Student: What surface does this binder cover on its target, a bacterial anti-sigma factor of the Rsd/AlgQ family?

The target sequence is: MIALAEKRDFTRDQIHKLLNERQEMLVLFCHVAGLDPYQSNDPVDQKIRDFCQKMIDYIATGHFAIYDRLMDGGERRKQVLSIAARVYASIEDTTDIAIAFNDKYDEYDHSLDFTNLQNDLAMLGEAMSNRADYEDQLIDSLLH

The starting minibinder, 67 residues long, is: MSPDQRRALRVAETYDSPEVRRRYLEAGQAYLDKVDAEDRGASEEERERRHRALVRFLAAERRAVKQ

Here is the predicted structure of the unmutated complex.
Amino acid sequence: MIALAEKRDFTRDQIHKLLNERQEMLVLFCHVAGLDPYQSNDPVDQKIRDFCQKMIDYIATGHFAIYDRLMDGGERRKQVLSIAARVYASIEDTTDIAIAFNDKYDEYDHSLDFTNLQNDLAMLGEAMSNRADYEDQLIDSLLH
Amino acid sequence: MSPDQRRALRVAETYDSPEVRRRYLEAGQAYLDKVDAEDRGASEEERERRHRALVRFLAAERRAVKQ
């Protein structure tokens, strides 16, 4: 009983960390999505790189704070494992989209091409919204 | 060894690829460094190194899963 309560308190702390990282990432996403790279005097490339770093930090938090617990066998609740099995592949597919965006826009050794930026942001935004929905299903099962 | 370090070694063993295991451990350390340091003192080069470690792991893990 005490060990189970302490385990849920630890899980709650890790979930709060993930949700905080997600919120910070979404704020930066909105800033980047509002940029006009052809009319702005702002350092558009740096703002996109800052967003990419936060996006990857958010994804890493989900992996190391949540998914490692599942892979370690520390979660034994059948309901949680069933939901994880249903959503994990979909969450990982959105990781592919995030990596592709990062590879295209967070490069240190060449000029960025913004021709497709708005289309790429639209696809990424849909992926991150889908990811959040899947994560929320898993989070709900972890808390109950 | 800390409980987090023991978990990391166990999770690393679940990957079949030695490359993914190495990238997992590098990325795990980079993640812990970020959490512990609060980042306010980290140089841009250190932040970029950690970012690259995280990306390399995620990419390697995704390649291995899709195989």
């Amino acid at each position: 009983m005490i060990a189970l309560a302490e385990k849920r308190d630890f899980t709650r702390d890790q979930i709060h960390k993930l949700l905080n990282e997600r919120q910070e990432m979404l704020v930066l996403f909105c800033h980047v999505a509002g940029l006009d790279p052809y009319q702005s005097n702002d350092p558009v490339d740096q703002k996109i790189r800052d967003f990419c770093q936060k996006m990857i930090d958010y994804i890493a938090t989900g992996h190391f704070a949540i998914y490692d617990r599942l892979m370690d066998g520390g979660e034994r609740r059948k309901q949680v494992l069933s939901i994880a099995a249903r959503v994990y592949a979909s969450i990982e597919d959105t990781t592919d989209i995030a990596i592709a965006f990062n590879d295209k826009y967070d490069e240190y050794d060449h000029s960025l091409d913004f021709t497709n930026l708005q289309n790429d942001l639209a696809m990424l935004g849909e992926a991150m919204s889908n990811r959040a929905d899947y994560e929320d299903q898993l989070i709900d099962s972890l808390l109950h | 060894m800390s409980p987090d370090q023991r978990r990391a070694l166990r999770v690393a063993e679940t990957y079949d690829s030695p490359e993914v295991r190495r990238r997992y451990l590098e990325a795990g350390q980079a993640y812990l460094d970020k959490v512990d340091a609060e980042d306010r003192g980290a140089s841009e080069e250190e932040r970029e190194r950690r970012h690259r470690a995280l990306v390399r792991f995620l990419a390697a893990e995704r390649r291995a899963v899709k195989q």

Tutor: It covers a mostly helical face. The target's I56, I59, A60, F64 and I99 form a hydrophobic patch, bordered by the acidic D57, D68, D72, E92 and D96. Binder helices 2 and 3 lie across the patch, and helix 1 reaches its edge. All structures and binding effects here are computed, not measured.

Student: How should the binder mutant L58T rank against the starting design?

Tutor: Far below it, by prediction. L58, on binder helix 3, rests against the target's I56, I59 and I99. With threonine, the binder has no reliable placement. A shorter, polar side chain probably suits those isoleucines poorly.

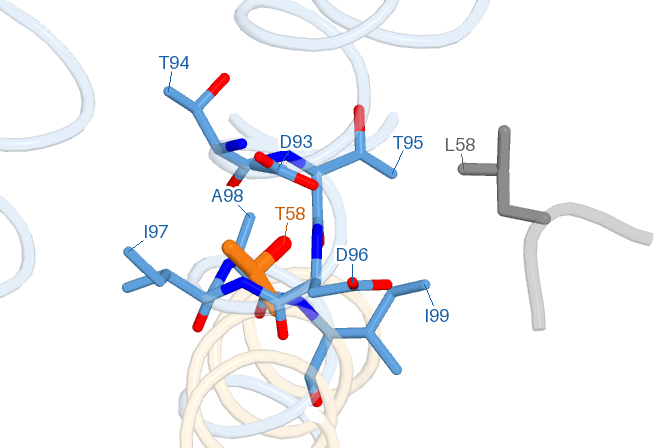
L58T overlaid on the earlier pose, with the old side chain gray, the new one orange, and target residues including T95, D96 and I99 blue. Throughout, dashed lines are the polar contacts of just the one model drawn; some don't hold up in repeat predictions, and the text doesn't count them.

Student: What is the verdict on R62M?

Tutor: Strongly detrimental in the model. R62, on helix 3, forms salt bridges with the target's D93 and D96, hydrogen bonds to the E92 backbone and lies against T95. Methionine can supply neither the charge nor that hydrogen bond, which may be why no dependable complex emerges.

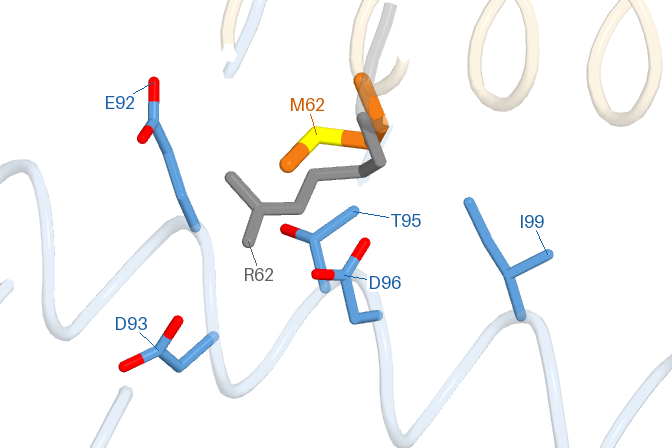
R62M with target residues E92, D93, T95, D96 and I99.

Student: Does L58A gain binding?

Tutor: No, it is predicted to lose a great deal. The binder's position becomes uncertain, presumably because a methyl group cannot fill leucine's space among the three target isoleucines.

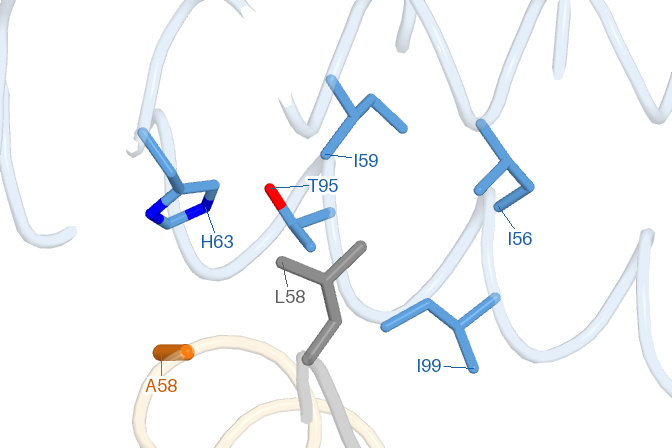
L58A with target residues including I56, I59 and I99.

Student: Where does L58V rank?

Tutor: Far below the start in predicted binding, again without a trustworthy pose. Valine is hydrophobic but shorter than leucine, so the three substitutions together suggest that this position needs reach as well as nonpolar character.

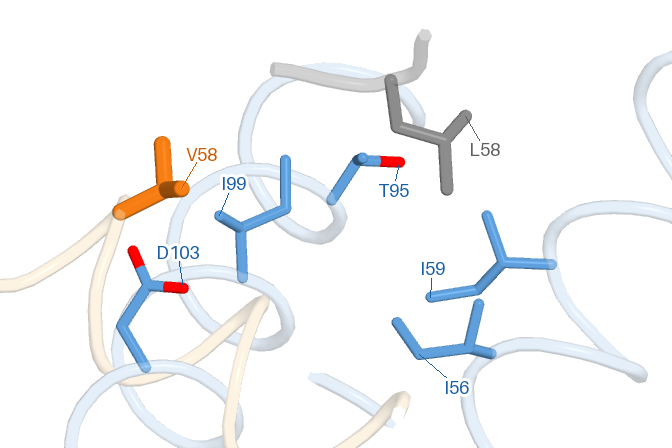
L58V overlaid on the earlier pose, with target residues including I56, I59 and I99.

Student: And the verdict on G28A?

Tutor: Beneficial, by prediction. G28 on helix 2 only grazes the target's F64, whereas alanine sits against it. The added methyl probably fills a small gap and may also steady the helix. This mutant becomes the current lead.

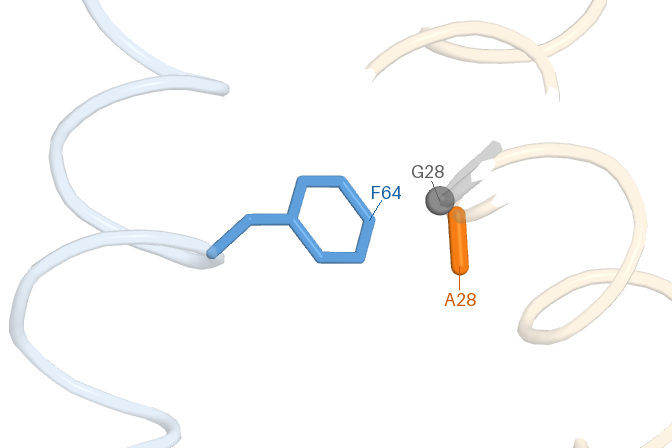
G28A with target residue F64.

Student: Does adding H51W to that lead gain binding?

Tutor: No, modelled binding falls sharply. H51 on helix 3 touches the target's Q53 and I56 and hydrogen bonds to N102. Tryptophan leaves the docking unresolved, perhaps because it is too bulky for this partly polar site.

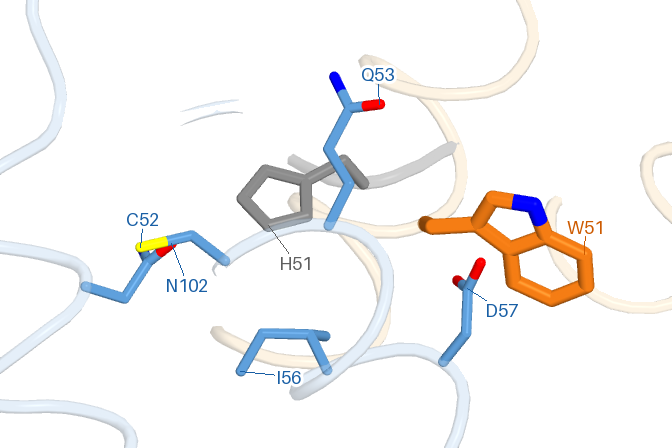
H51W overlaid on the earlier pose, with target residues including Q53, I56 and N102.

Student: How does Y31K compare with the current lead?

Tutor: It is predicted to rank far below. Y31 on helix 2 lies against the target's K17, A60, T61 and F64. Lysine gives no reliable pose. Losing the ring and bringing positive charge near K17 could both contribute.

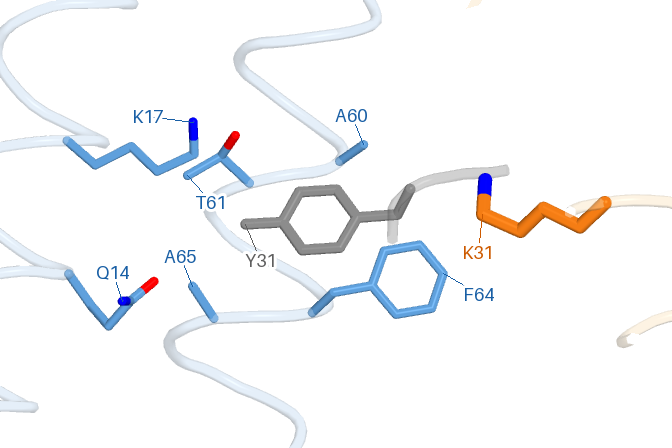
Y31K overlaid on the earlier pose, with target residues including K17, A60, T61 and F64.

Student: What is the call on Y24I?

Tutor: Very detrimental, as computed. Y24 on helix 2 both leans on the target's F64 and hydrogen bonds to D68. Isoleucine lacks the ring and the hydroxyl, a likely reason the binder can no longer be placed with confidence.

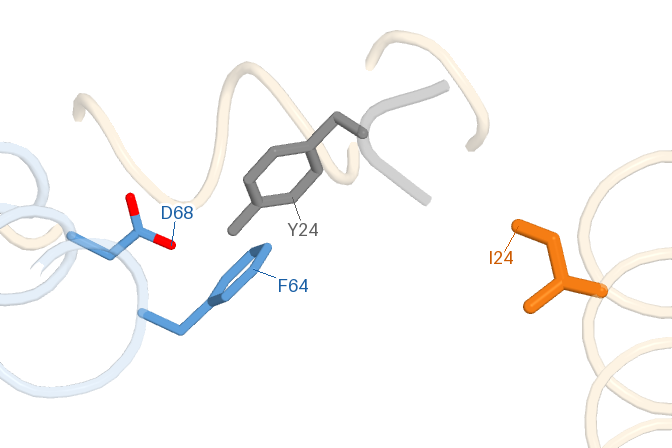
Y24I overlaid on the earlier pose, with target residues F64 and D68.

Student: Is Y31R a gain-of-binding mutant?

Tutor: No, a large loss is predicted, with no convincing bound arrangement. As with lysine, this lead seems unable to afford trading the ring's packing for a positive charge near the target's K17.

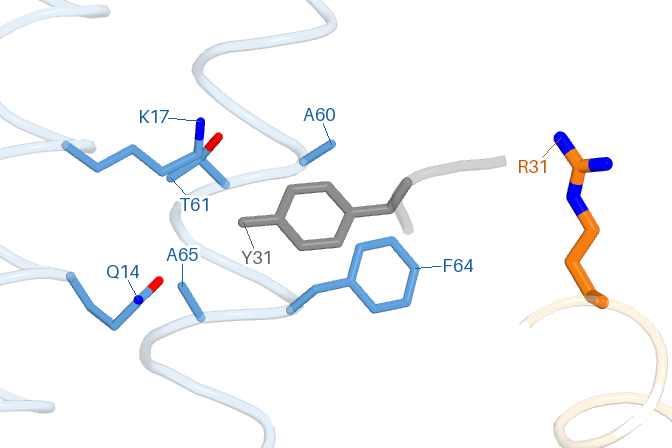
Y31R overlaid on the earlier pose, with target residues including K17, A60, T61 and F64.

Student: Where does Y31L stand?

Tutor: Far below the current lead in the model, and its placement is uncertain too. Leucine is uncharged, so repulsion cannot explain all three losses. This lead apparently depends on tyrosine's broad contact with the target's A60, T61 and F64.

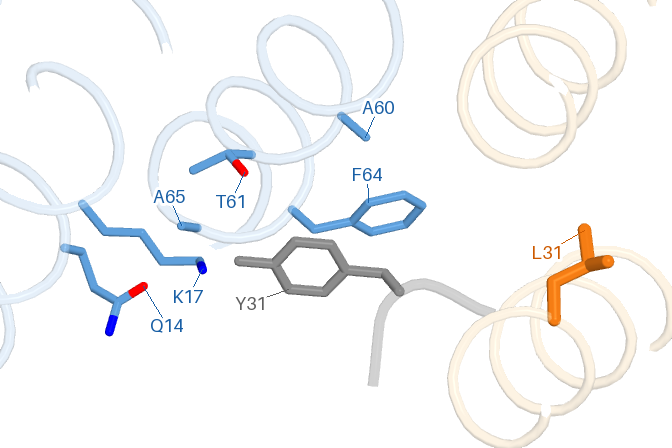
Y31L overlaid on the earlier pose, with target residues including A60, T61 and F64.

Student: Your verdict on E44D?

Tutor: Neutral, by prediction. E44 on helix 3 forms a salt bridge with the target's R49, while the shorter aspartate finds no lasting partner. Elsewhere, binder L58 picks up contact with target T95. The bridge seems dispensable, and the substitution is not kept.

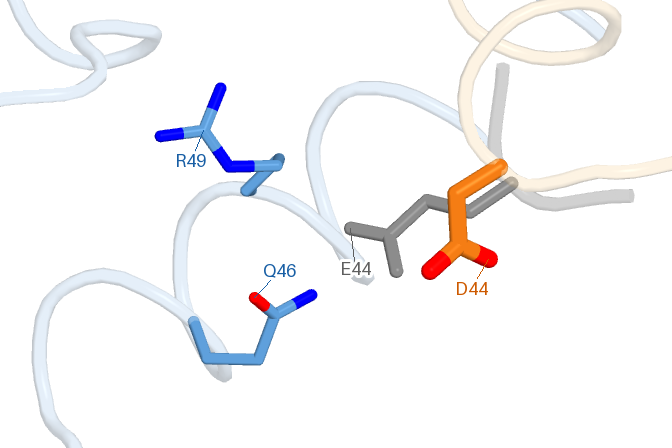
E44D with target residues Q46 and R49.

Student: Should K66R count as a gain in binding?

Tutor: No, it is expected to lose binding. At this position near the end of helix 3, both lysine and arginine pair with the target's D96, so the contacts do not explain the drop.

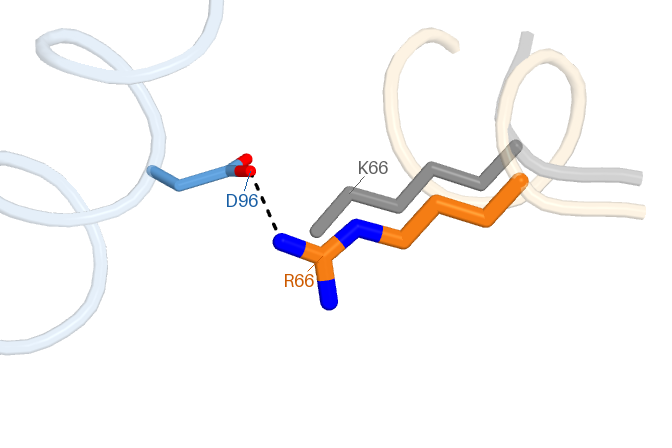
K66R with target residue D96.

Student: How should E61Y be ranked?

Tutor: Above the current lead in predicted binding. E61 on helix 3 puts a negative charge near the target's E92. Tyrosine removes that charge and settles against target H63, and either effect could help. Other contacts shift: binder F57 leaves target H63 and F64, and binder L58 trades target I59 for F64. Binder V11 also reaches target D72, while binder E38 approaches the like-charged target D57. The lead is now G28A/E61Y.

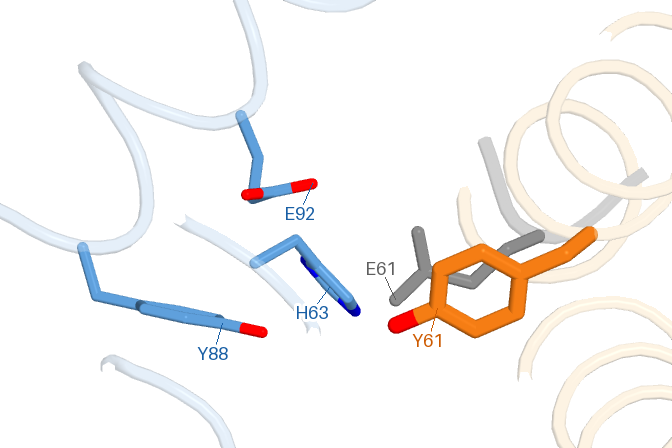
E61Y with target residues H63, Y88 and E92.

Student: What is the verdict on K34R?

Tutor: Beneficial in the model. On helix 2, either residue forms a salt bridge with the target's D57. With arginine, binder Y31 gains a hydrogen bond to target T61, while binder R7 loses its hold on target D72. Arginine may offer better pairing geometry, though the contacts do not settle the cause. G28A/K34R/E61Y becomes the current lead.

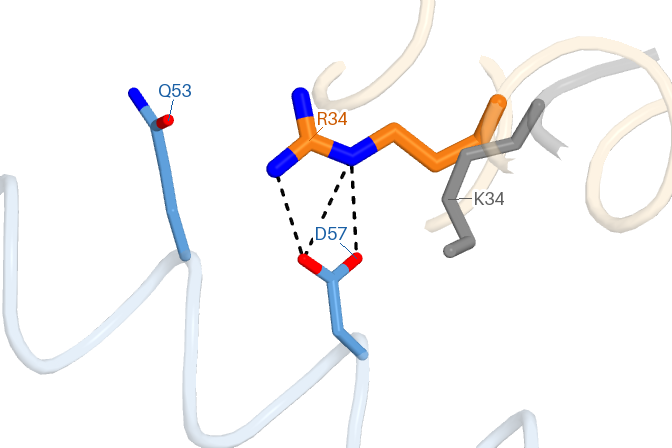
K34R with target residues Q53 and D57.

Student: On this lead, does Y31R gain binding?

Tutor: No, predicted binding is about unchanged. Arginine keeps the packing with the target's A60 and F64 and the hydrogen bond to T61, despite lying near the positive K17. Binder R34 and E48 add packing with target D57 and R49, respectively. The same substitution is very costly before E61Y and K34R, so the improved interface may be more forgiving. The lead keeps Y31.

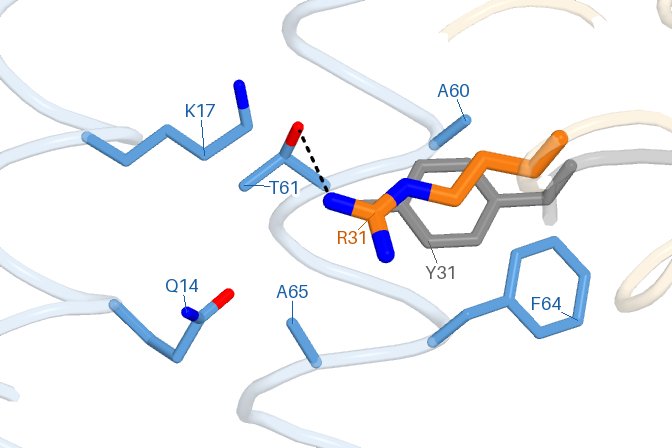
Y31R with target residues including K17, A60, T61 and F64.

Student: Where does the reversal Y61E rank?

Tutor: Far below the current lead, as computed. Glutamate hydrogen bonds to the target's Y88, but gives up H63 and returns negative charge beside E92. Binder Y31 loses its hydrogen bond, and binder R52 and V55 lose contact with target Y108 and N102. Salt bridges from binder R7 and R34 to target D72 and E21 appear, but evidently do not compensate.

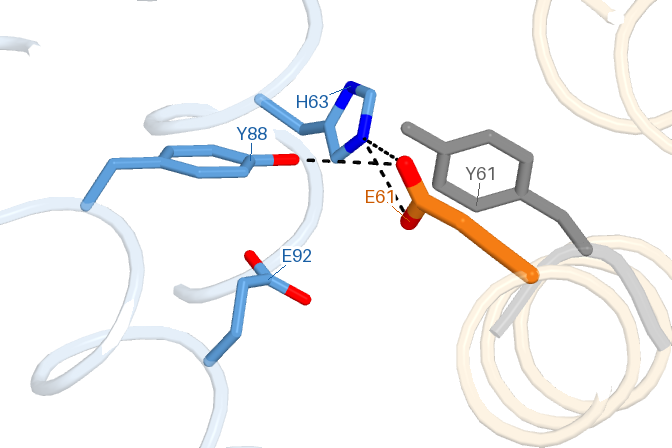
Y61E with target residues H63, Y88 and E92.

Student: And the call on V35L?

Tutor: Neutral in the prediction. Both side chains on helix 2 only brush the target's K17, so the extra carbon seems to add little. Binder Y31 loses its hydrogen bond to target T61 without evident cost. V35 stays.

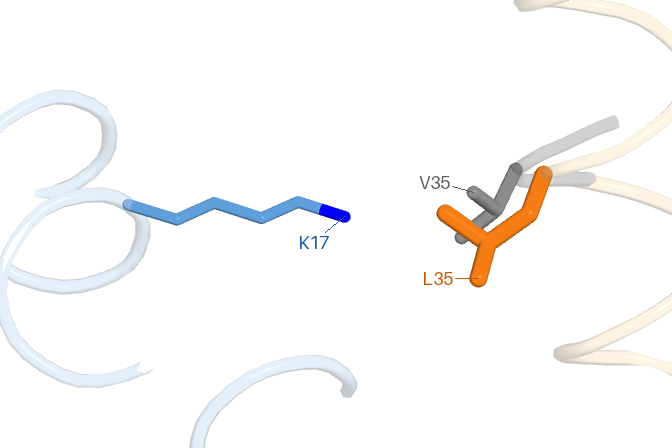
V35L with target residue K17.

Student: Is Y31F a gain-of-binding mutant?

Tutor: No, its modelled binding is level with the current lead. Phenylalanine still covers the target's A60, T61 and F64 but cannot hydrogen bond to T61, suggesting that the hydroxyl contributes little here. The lead is unchanged.

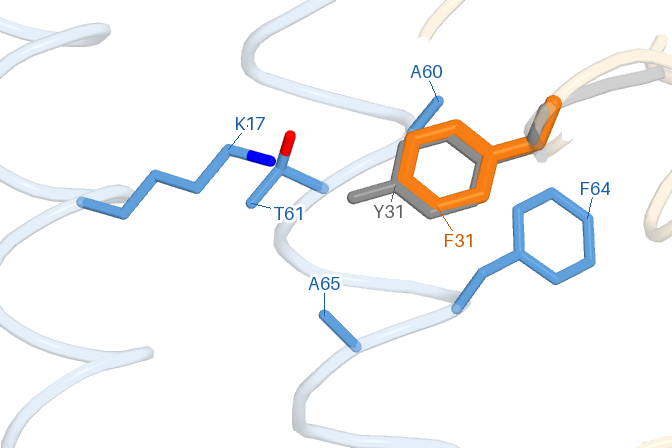
Y31F with target residues including A60, T61 and F64.

Student: Which design is best overall?

Tutor: G28A/K34R/E61Y, which has a confidently modelled interface and is predicted to bind far better than the start.

Its sequence is: MSPDQRRALRVAETYDSPEVRRRYLEAAQAYLDRVDAEDRGASEEERERRHRALVRFLAAYRRAVKQ

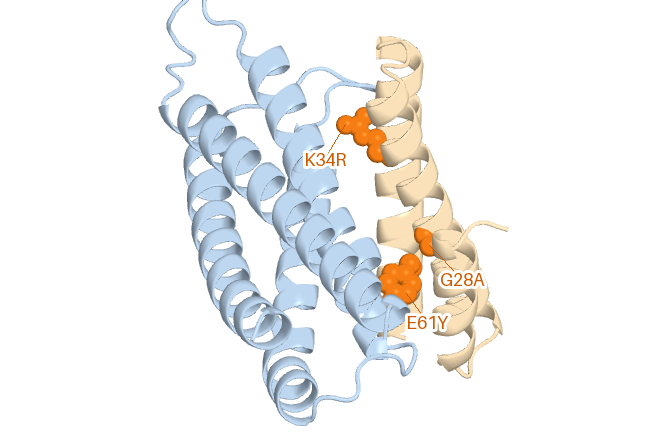
The whole final complex, with the target pale blue, the binder pale orange, and the G28A/K34R/E61Y side chains as orange spheres.

Student: So what does this target want from a binder?

Tutor: The predictions favor close packing around the target's F64, supplied by binder Y24, A27, A28, Y31 and L58. Position 28 does better with alanine than glycine, and position 24 with a tyrosine that also reaches target D68. Position 58, which also meets target I99, prefers leucine to shorter side chains. An aromatic ring is the safest choice at 31, since arginine is tolerated there only in the improved lead.

Around that core, they favor positive side chains facing the target's acids: binder R34 at D57, R62 at E92 and D96, and K66 at D96. They also favor histidine at binder position 51, next to target N102, and tyrosine at 61, against target H63.

They argue against shortening L58, putting isoleucine at 24 or tryptophan at 51, removing the charge at 62, or placing glutamate at 61 beside the target's E92. Even lysine and arginine need checking site by site, because the same exchange raises predicted binding at 34 and lowers it at 66.